# Side-chain changes in a minibinder directed at a transporter

The surface covered by the binder consisted mainly of short helical stretches of the target, rich in polar and charged side chains, and a connecting loop bearing a phenylalanine, with strand residues to one side. The target was a transporter, possibly a single domain of it, and the binder was an 80-residue minibinder.

Target sequence: MDRGIITISENGTVIMPTAPVWMTQQEMCDAFNVFGCDIRKAVRAIYKNMELLESDTMCYIRQDNGISYDVYSLEMVIAVAFKLRTKECMAFRKFVMGELYAASRKEPLYLFFSPAAYSRKGNNC

Starting binder sequence: GVTIDDDDVFFGTPRDTGYRYFLIKVKGQPARVYRQRKDLGPTIDASPLELVDPADVPFDIAALGDADDLPEIDLSELPQ

Here is the predicted structure of the unmutated complex.
């Protein structure tokens, strides 16, 4: 499975992969510059509070060499970043919000059909 | 080989070292620090671990976690 891995440079530049994001806890630890206990605590809290579902955001990879591990979707990676306070997490959150805003502005489908609403109101009263 | 569960270790990746560091409690031993090169794979099992002298650890080992919270792991293959 080709996995997208997010990296965040020391100056706060976010490098998004072209492949779909699926990251291990160790890879999130690498990206967000935190200790593993912070990642584990955040992931556990998110699932315990039902903020995300395991079935939607986690999968299991087994390689031919017998190595296996859990990977987490982009949605979980984003949710973890919102629970942590490193400059890398702050940079990533700003990047995500900026991309969301940019995407919402680039989507102008304006088929302005206001066909005259034909309305015969039996409104009485 | 031996498979290590992520839930059975503490870990951290200090920036600019090129390594991931792990605190692991092997059965019959106190918790010790191990490391692996972070560019070799996605998880602890993906590359060899090497034992690290505490004096050579480039951060406060307590930041990894409380050793009393670690389960003992029966790993005869780890460096002693």
């Amino acid at each position: 499975m080709d996995r997208g891995i997010i990296t965040i440079s020391e100056n706060g530049t976010v490098i998004m992969p072209t492949a779909p994001v699926w990251m291990t806890q160790q890879e999130m630890c690498d990206a967000f510059n935190v200790f593993g206990c912070d990642i584990r605590k955040a992931v556990r809290a998110i699932y315990k509070n039902m903020e995300l579902l395991e079935s939607d955001t986690m999968c299991y990879i087994r390689q031919d060499n017998g190595i296996s591990y859990d990977v987490y979707s982009l949605e979980m990676v984003i949710a973890v970043a919102f629970k942590l306070r490193t400059k890398e997490c702050m940079a990533f959150r700003k990047f995500v919000m900026g991309e969301l805003y940019a995407a919402s502005r680039k989507e102008p489908l304006y088929l302005f059909f206001s066909p005259a609403a034909y309305s015969r109101k039996g409104n009485n009263c | 080989g031996v498979t290590i569960d992520d839930d059975d270790v503490f870990f951290g990746t200090p920036r600019d070292t090129g390594y991931r560091y792990f605190l692991i409690k092997v059965k019959g031993q106190p918790a010790r620090v191990y490391r692996q090169r972070k560019d070799l794979g996605p998880t602890i099992d993906a590359s060899p671990l090497e034992l690290v002298d505490p004096a050579d650890v480039p951060f406060d080992i307590a930041a990894l976690g409380d050793a009393d919270d670690l389960p003992e792991i029966d790993l005869s293959e780890l460096p002693q």

All structures were computed, so every effect on binding described here is a prediction, not a measurement. Each variant was made by changing the running best, initially the starting binder.

## The first strand and its neighbors

The first variant was F11Y+A46I. Binder F11 lay against target Q25, Q26, C29 and G36 and shared a backbone hydrogen bond with G36, while binder A46 grazed target I67. The variant was predicted to be a worse binder than the running best. It had no reliable pose. The added hydroxyl may have suited the snug phenylalanine site poorly, although A46I could also have contributed.

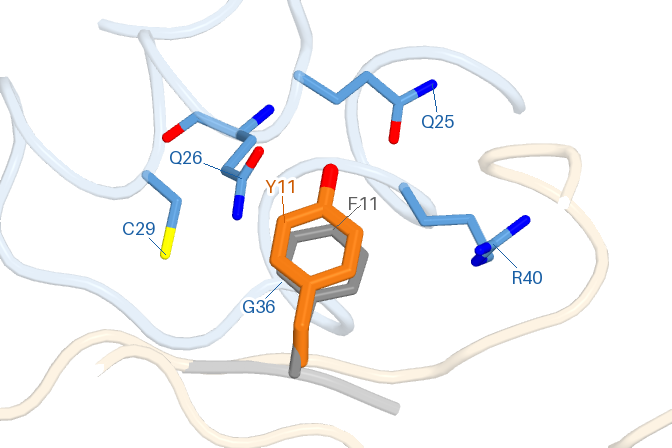
F11Y beside target Q25, Q26, C29, G36 and R40, with the old side chain gray, the new one orange and target residues blue. Each close-up shows one of several predicted models, with close polar atoms joined by dashes; only those that persist from model to model count as bonds in the text.

In D6T+T13R+R20L, the original D6 hydrogen-bonded to target Q26 and R40, T13 hydrogen-bonded to target D30, and R20 touched Q26 and formed a salt bridge with D30. Next to the running best, the variant bound about equally well in the model and was not kept. Binder T6 retained only the backbone bond to R40, and R13 took over the D30 salt bridge, perhaps offsetting the loss of R20.

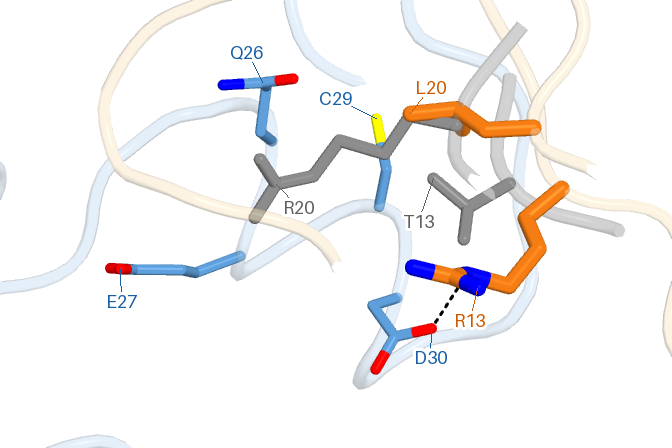
T13R and R20L with target Q26, E27, C29 and D30.

G12Y+P42R+L64I replaced a glycine lightly touching target C29 and V34 to G36, a proline contacting target T24 and Y69, and a leucine against target F35. Predicted affinity was essentially unchanged, and the starting binder stayed. Binder Y12 rested on V34 and F35, I64 kept F35, and R42 exchanged the proline's partners for target I5, so gains and losses may have balanced.

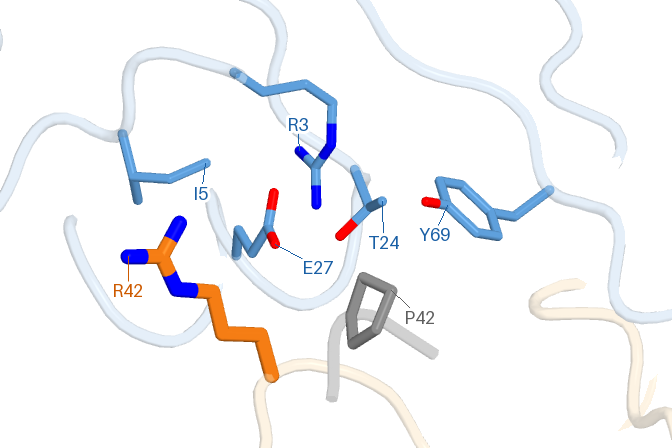
P42R with target R3, I5, T24, E27 and Y69.

F11D+L64V altered the ring seated between target Q25, Q26, C29 and G36, and the leucine on target F35. This variant was a worse predicted binder than the running best. No dependable pose emerged; a short, charged aspartate probably could not replace the ring's packing, though its effect was not isolated.

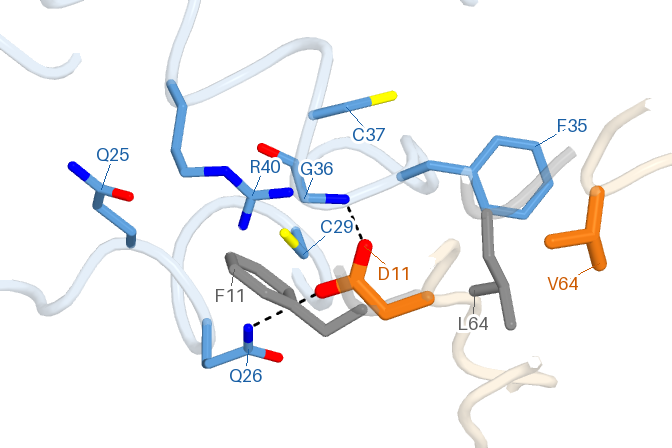
F11D and L64V with target Q25, Q26, C29, F35 and G36.

## The loops facing target D30 and F35

T13S+A63R changed the threonine hydrogen-bonded to target D30 and an alanine against target F35. Next to the running best, the variant was predicted to bind better, and both changes were carried forward. Binder S13 kept the hydrogen bond, R63 and P14 lay against F35, and binder F22 met target Q26. Fuller coverage of F35 may have helped, but neither change could be credited alone.

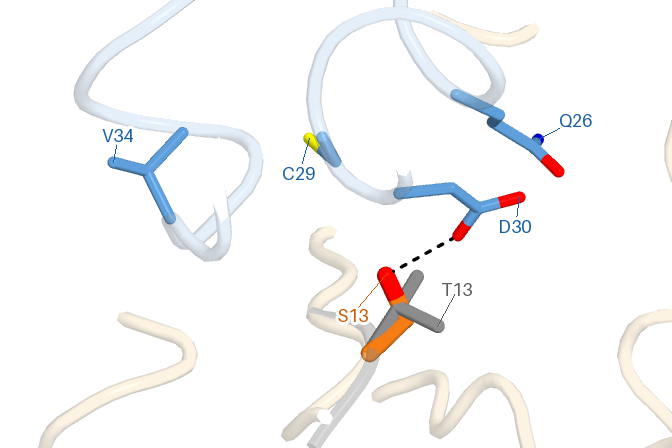
T13S with target Q26, C29, D30 and V34.

S13N+L64I replaced the serine bonded to target D30 and the leucine on target F35. Computed affinity was reduced, and the binder could not be placed reliably. Because L64I had appeared in a neutral combination, asparagine seemed the likelier cause.

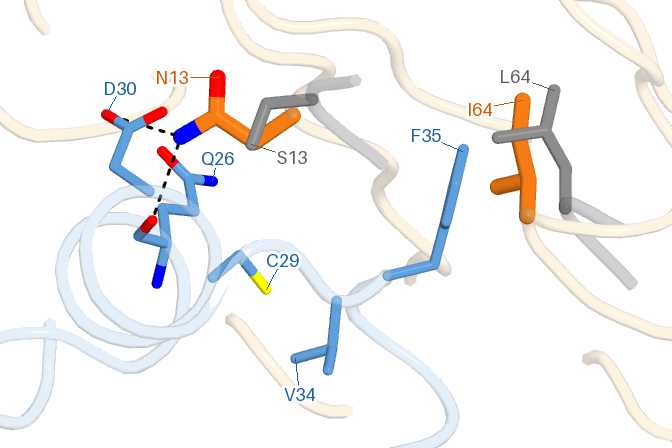
S13N and L64I with target Q26, C29, D30, V34 and F35.

Before F10E+P14I+R15Q, binder F10 grazed target R40, P14 lay on target F35, and R15 contacted target I8, E10 and N33 and paired with target E88. The variant was modelled as a worse binder than the running best. Its pose was uncertain, but losing the arginine's salt bridge or the proline's rigidity could have been costly.

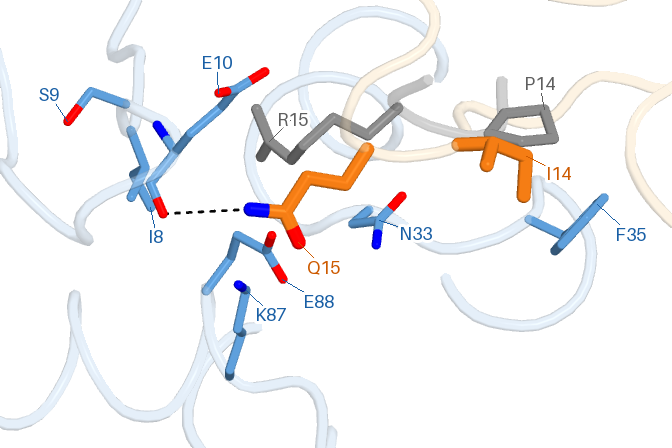
R15Q and P14I with target I8, E10, N33, F35 and E88.

R20Y+K38N exchanged an arginine salt-bridged to target D30 and a lysine just reaching the same residue. Next to the running best, the variant was expected to bind worse. No clear pose was found; removing positive charge near the aspartate was a plausible cause.

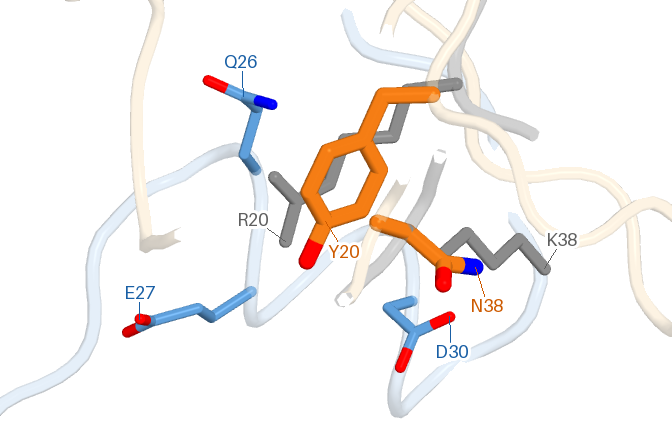
R20Y and K38N with target Q26, E27 and D30.

## The flanks near target Y69 and R40

T43W+L64V changed a threonine with no steady target contact and the leucine on target F35. Predicted affinity fell. Without a trustworthy pose, crowding by tryptophan could not be distinguished from lost packing by the shorter valine.

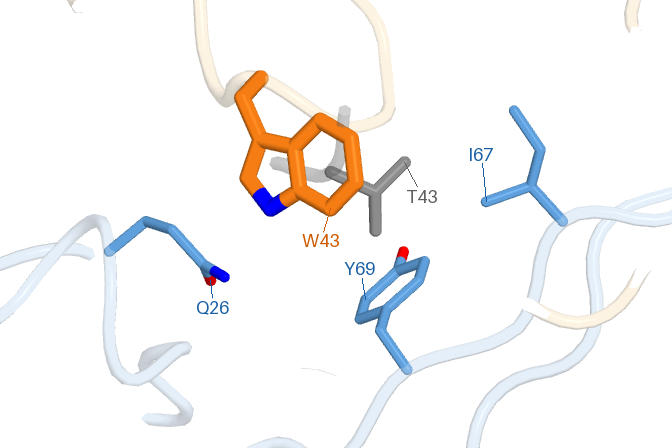
T43W with target Q26, I67 and Y69.

F10D+I44Y replaced residues that only brushed target R40 and Q26, respectively. The variant was a worse predicted binder than the running best. It had no settled pose, and those faint original contacts did not explain the loss.

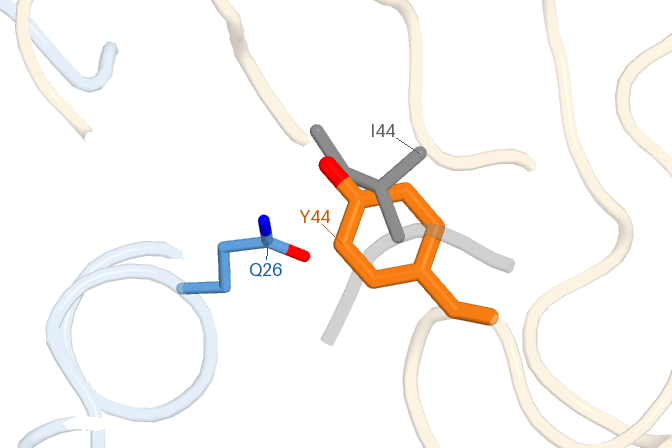
I44Y near target Q26, with the variant laid onto the earlier design's pose.

D5A+F10E changed an aspartate lacking a steady partner and the phenylalanine at the edge of target R40. Next to the running best, the variant bound better in the model, and both changes were kept. Binder E10 formed a salt bridge with R40, and A5 lightly touched target Q26, S68 and Y69. The charge pair probably helped, although D5A was not tested separately. If so, the earlier loss with F10E reflected its accompanying changes.

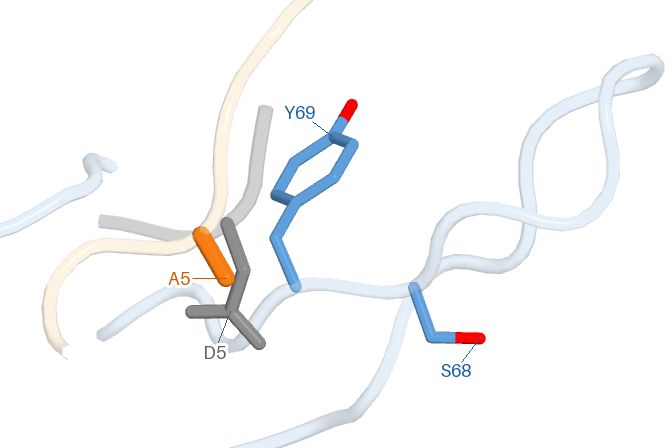
D5A near target S68 and Y69, with the old binder laid onto the new pose.

## Packing around target Q26 and F35

I44H+F59V altered an isoleucine now resting on target Q26 and a phenylalanine against target F35. Computed affinity was greatly reduced. No reliable pose remained, and either a more polar residue at binder position 44 or the loss of aromatic packing at 59 could have been responsible.

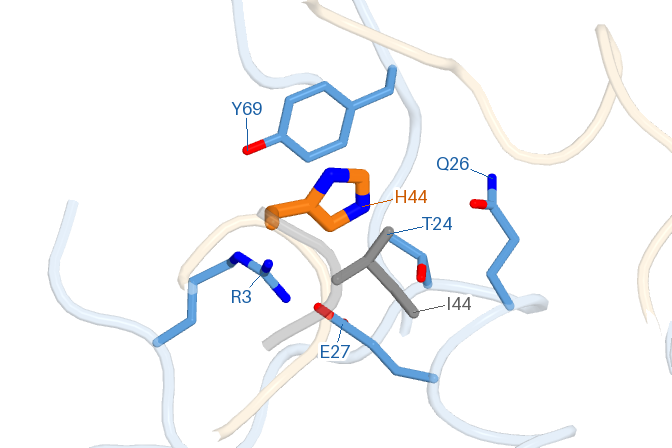
I44H with target T24, Q26, E27 and Y69, the variant laid onto the earlier design's pose.

In S13I+L64F+A67D, the outgoing S13 lay against target D30, L64 touched target F35, and A67 had no steady contact. The variant was predicted to be a better binder and became the running best. The pose shifted: binder I13 spanned Q26 and D30, F64 met F35, and D67 still lacked a partner. Binder T3 reached target I67, and R15 bonded to the backbone of D30 while R20 lost its salt bridge there. Larger nonpolar surfaces at positions 13 and 64 may have outweighed that loss and the renewed approach of binder D16 to the like-charged target E10.

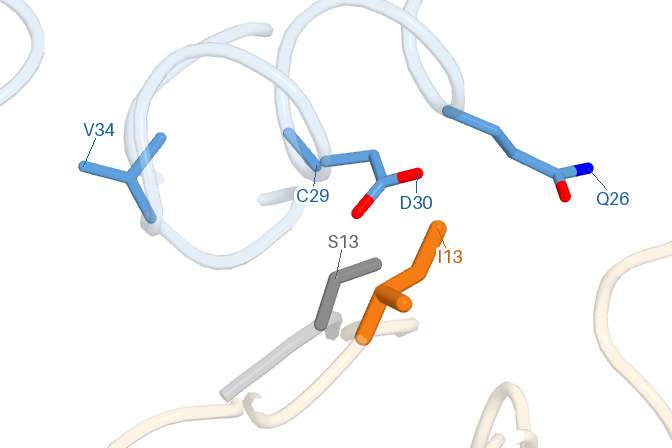
S13I with target Q26, C29, D30 and V34.

T43V+F64I replaced a threonine that now hydrogen-bonded to target Q63 and touched target Y69, and the new ring on target F35. Next to the running best, predicted binding was far worse. Binder V43 contacted target I67 and Y69, and I64 still reached F35, but binder R63 lost its bond to the target N33 backbone. The missing hydroxyl, the missing ring or both probably mattered in this pose.

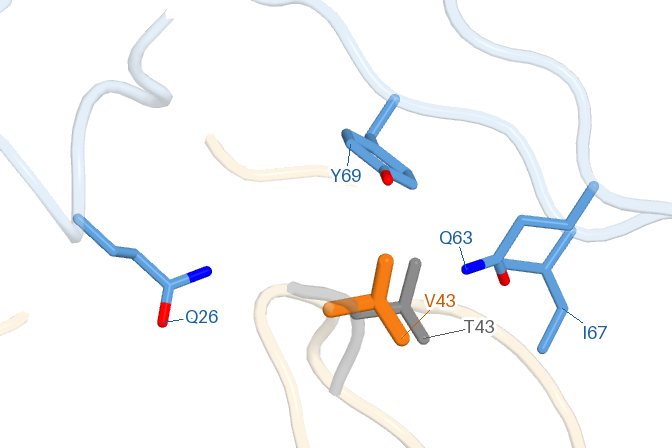
T43V with target Q26, Q63, I67 and Y69.

G12L+G65I changed glycines that skimmed target F35 and C37, respectively. Modelled affinity dropped sharply, leaving no credible pose. Position 12 had accepted tyrosine in an earlier background, so bulk there was an incomplete explanation; the loop at 65 may have needed glycine's flexibility.

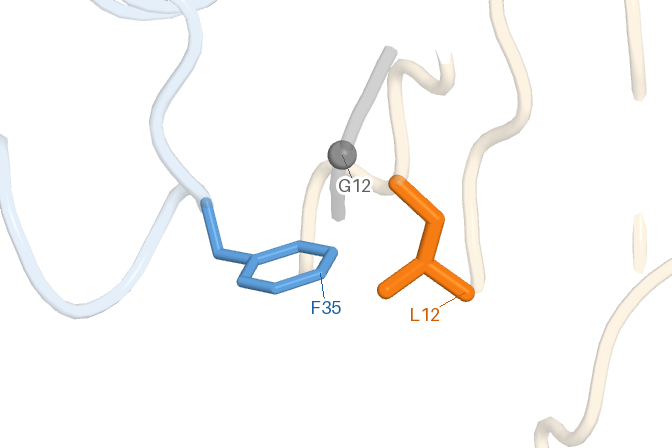
G12L beside target F35.

F59V+R63L replaced residues lying against target F35, of which R63 also hydrogen-bonded to the target N33 backbone. The variant was a far worse predicted binder than the running best, and its placement was unresolved. A second large loss involving F59V suggested that this ring mattered, although neither variant isolated it.

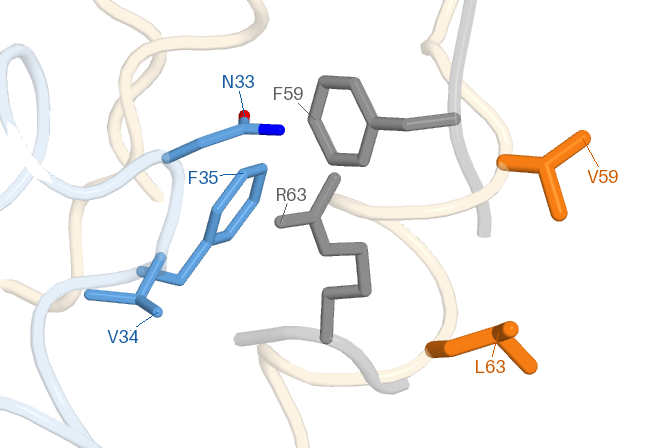
R63L and F59V with target N33, V34 and F35, the variant laid onto the earlier design's pose.

## The loop bridging target Q26 and R40

D6A+P14S changed the aspartate that bonded to target Q26 and, through its backbone, to target R40, along with the proline on target F35. Next to the running best, the variant was computed to bind far worse. No dependable pose was obtained. Alanine's inability to form a side-chain hydrogen bond, or a looser loop without proline, may have been the cause.

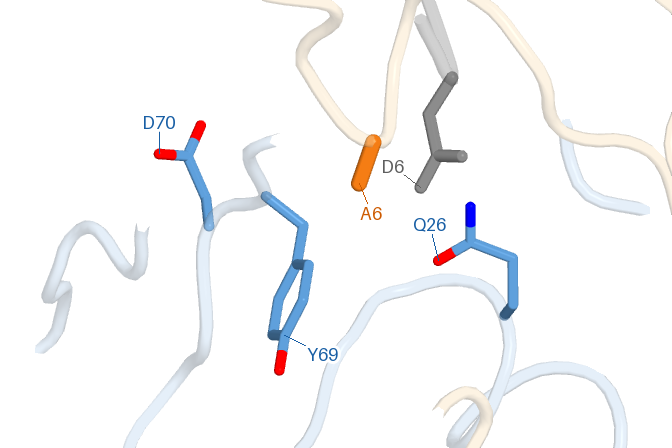
D6A with target Q26, Y69 and D70.

D6Y+F59I altered the same aspartate between target Q26 and R40, and the position 59 ring on target F35. Predicted affinity was much reduced, with no well-defined pose. Tyrosine may have been too large for the aspartate's site, and isoleucine may have covered F35 poorly.

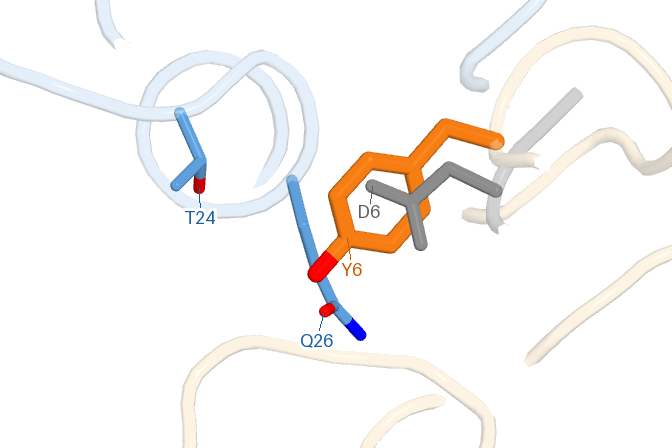
D6Y with target T24 and Q26.

D6S+F11M again changed the aspartate bonded to target Q26 and R40, now with the ring against target Q25, Q26, C29 and G36. The variant was modelled as a far worse binder than the running best. In a shifted pose, binder M11 kept the backbone bond to G36 but lay on target Q26 and D30, while binder S6 and V9 lost their backbone bonds to R40. The segment appeared less well seated, through either change or both.

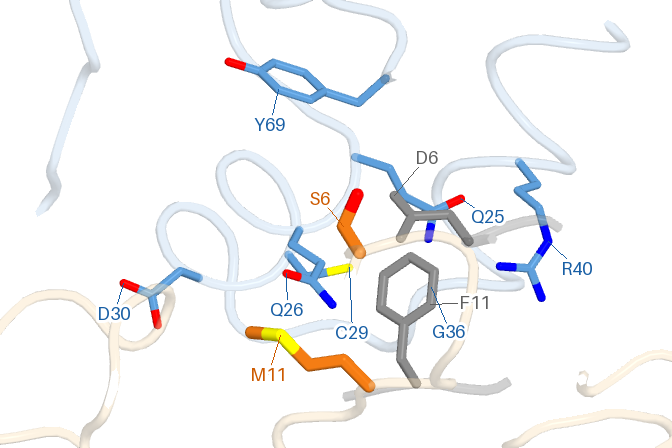
F11M and D6S with target Q25, Q26, C29, D30, G36 and R40.

## The whole interface

The best design came from the S13I+L64F+A67D variant. It carried D5A+F10E+T13I+A63R+L64F+A67D relative to the starting binder and was predicted to bind far better than it.

Final binder sequence: GVTIADDDVEFGIPRDTGYRYFLIKVKGQPARVYRQRKDLGPTIDASPLELVDPADVPFDIARFGDDDDLPEIDLSELPQ

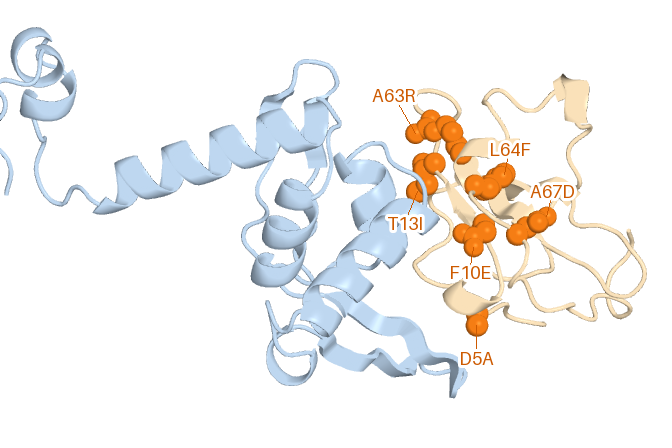
The final complex, with the target pale blue, the binder pale orange and side chains that differ from the start as orange spheres.

The predictions favored a phenylalanine at binder position 11, seated against target Q25, Q26, C29 and G36, and a cluster of binder P14, F59, R63 and F64 around target F35. Beside these, they favored complementary polar groups: binder D6 at target Q26, binder E10 at target R40, binder R15 at target D30 and E88, binder K38 at target D30, and binder T43 at target Q63. A nonpolar isoleucine suited binder position 13, across target Q26 and D30.

The predictions disfavored variants that replaced binder F11, put aliphatic residues in place of F59 or F64, removed P14, or stripped positive charge near target D30 and E88 without compensation. Replacing binder D6 accompanied large losses in the final background, though threonine had been tolerated earlier. Because every variant combined changes, these preferences for individual positions remained inferences.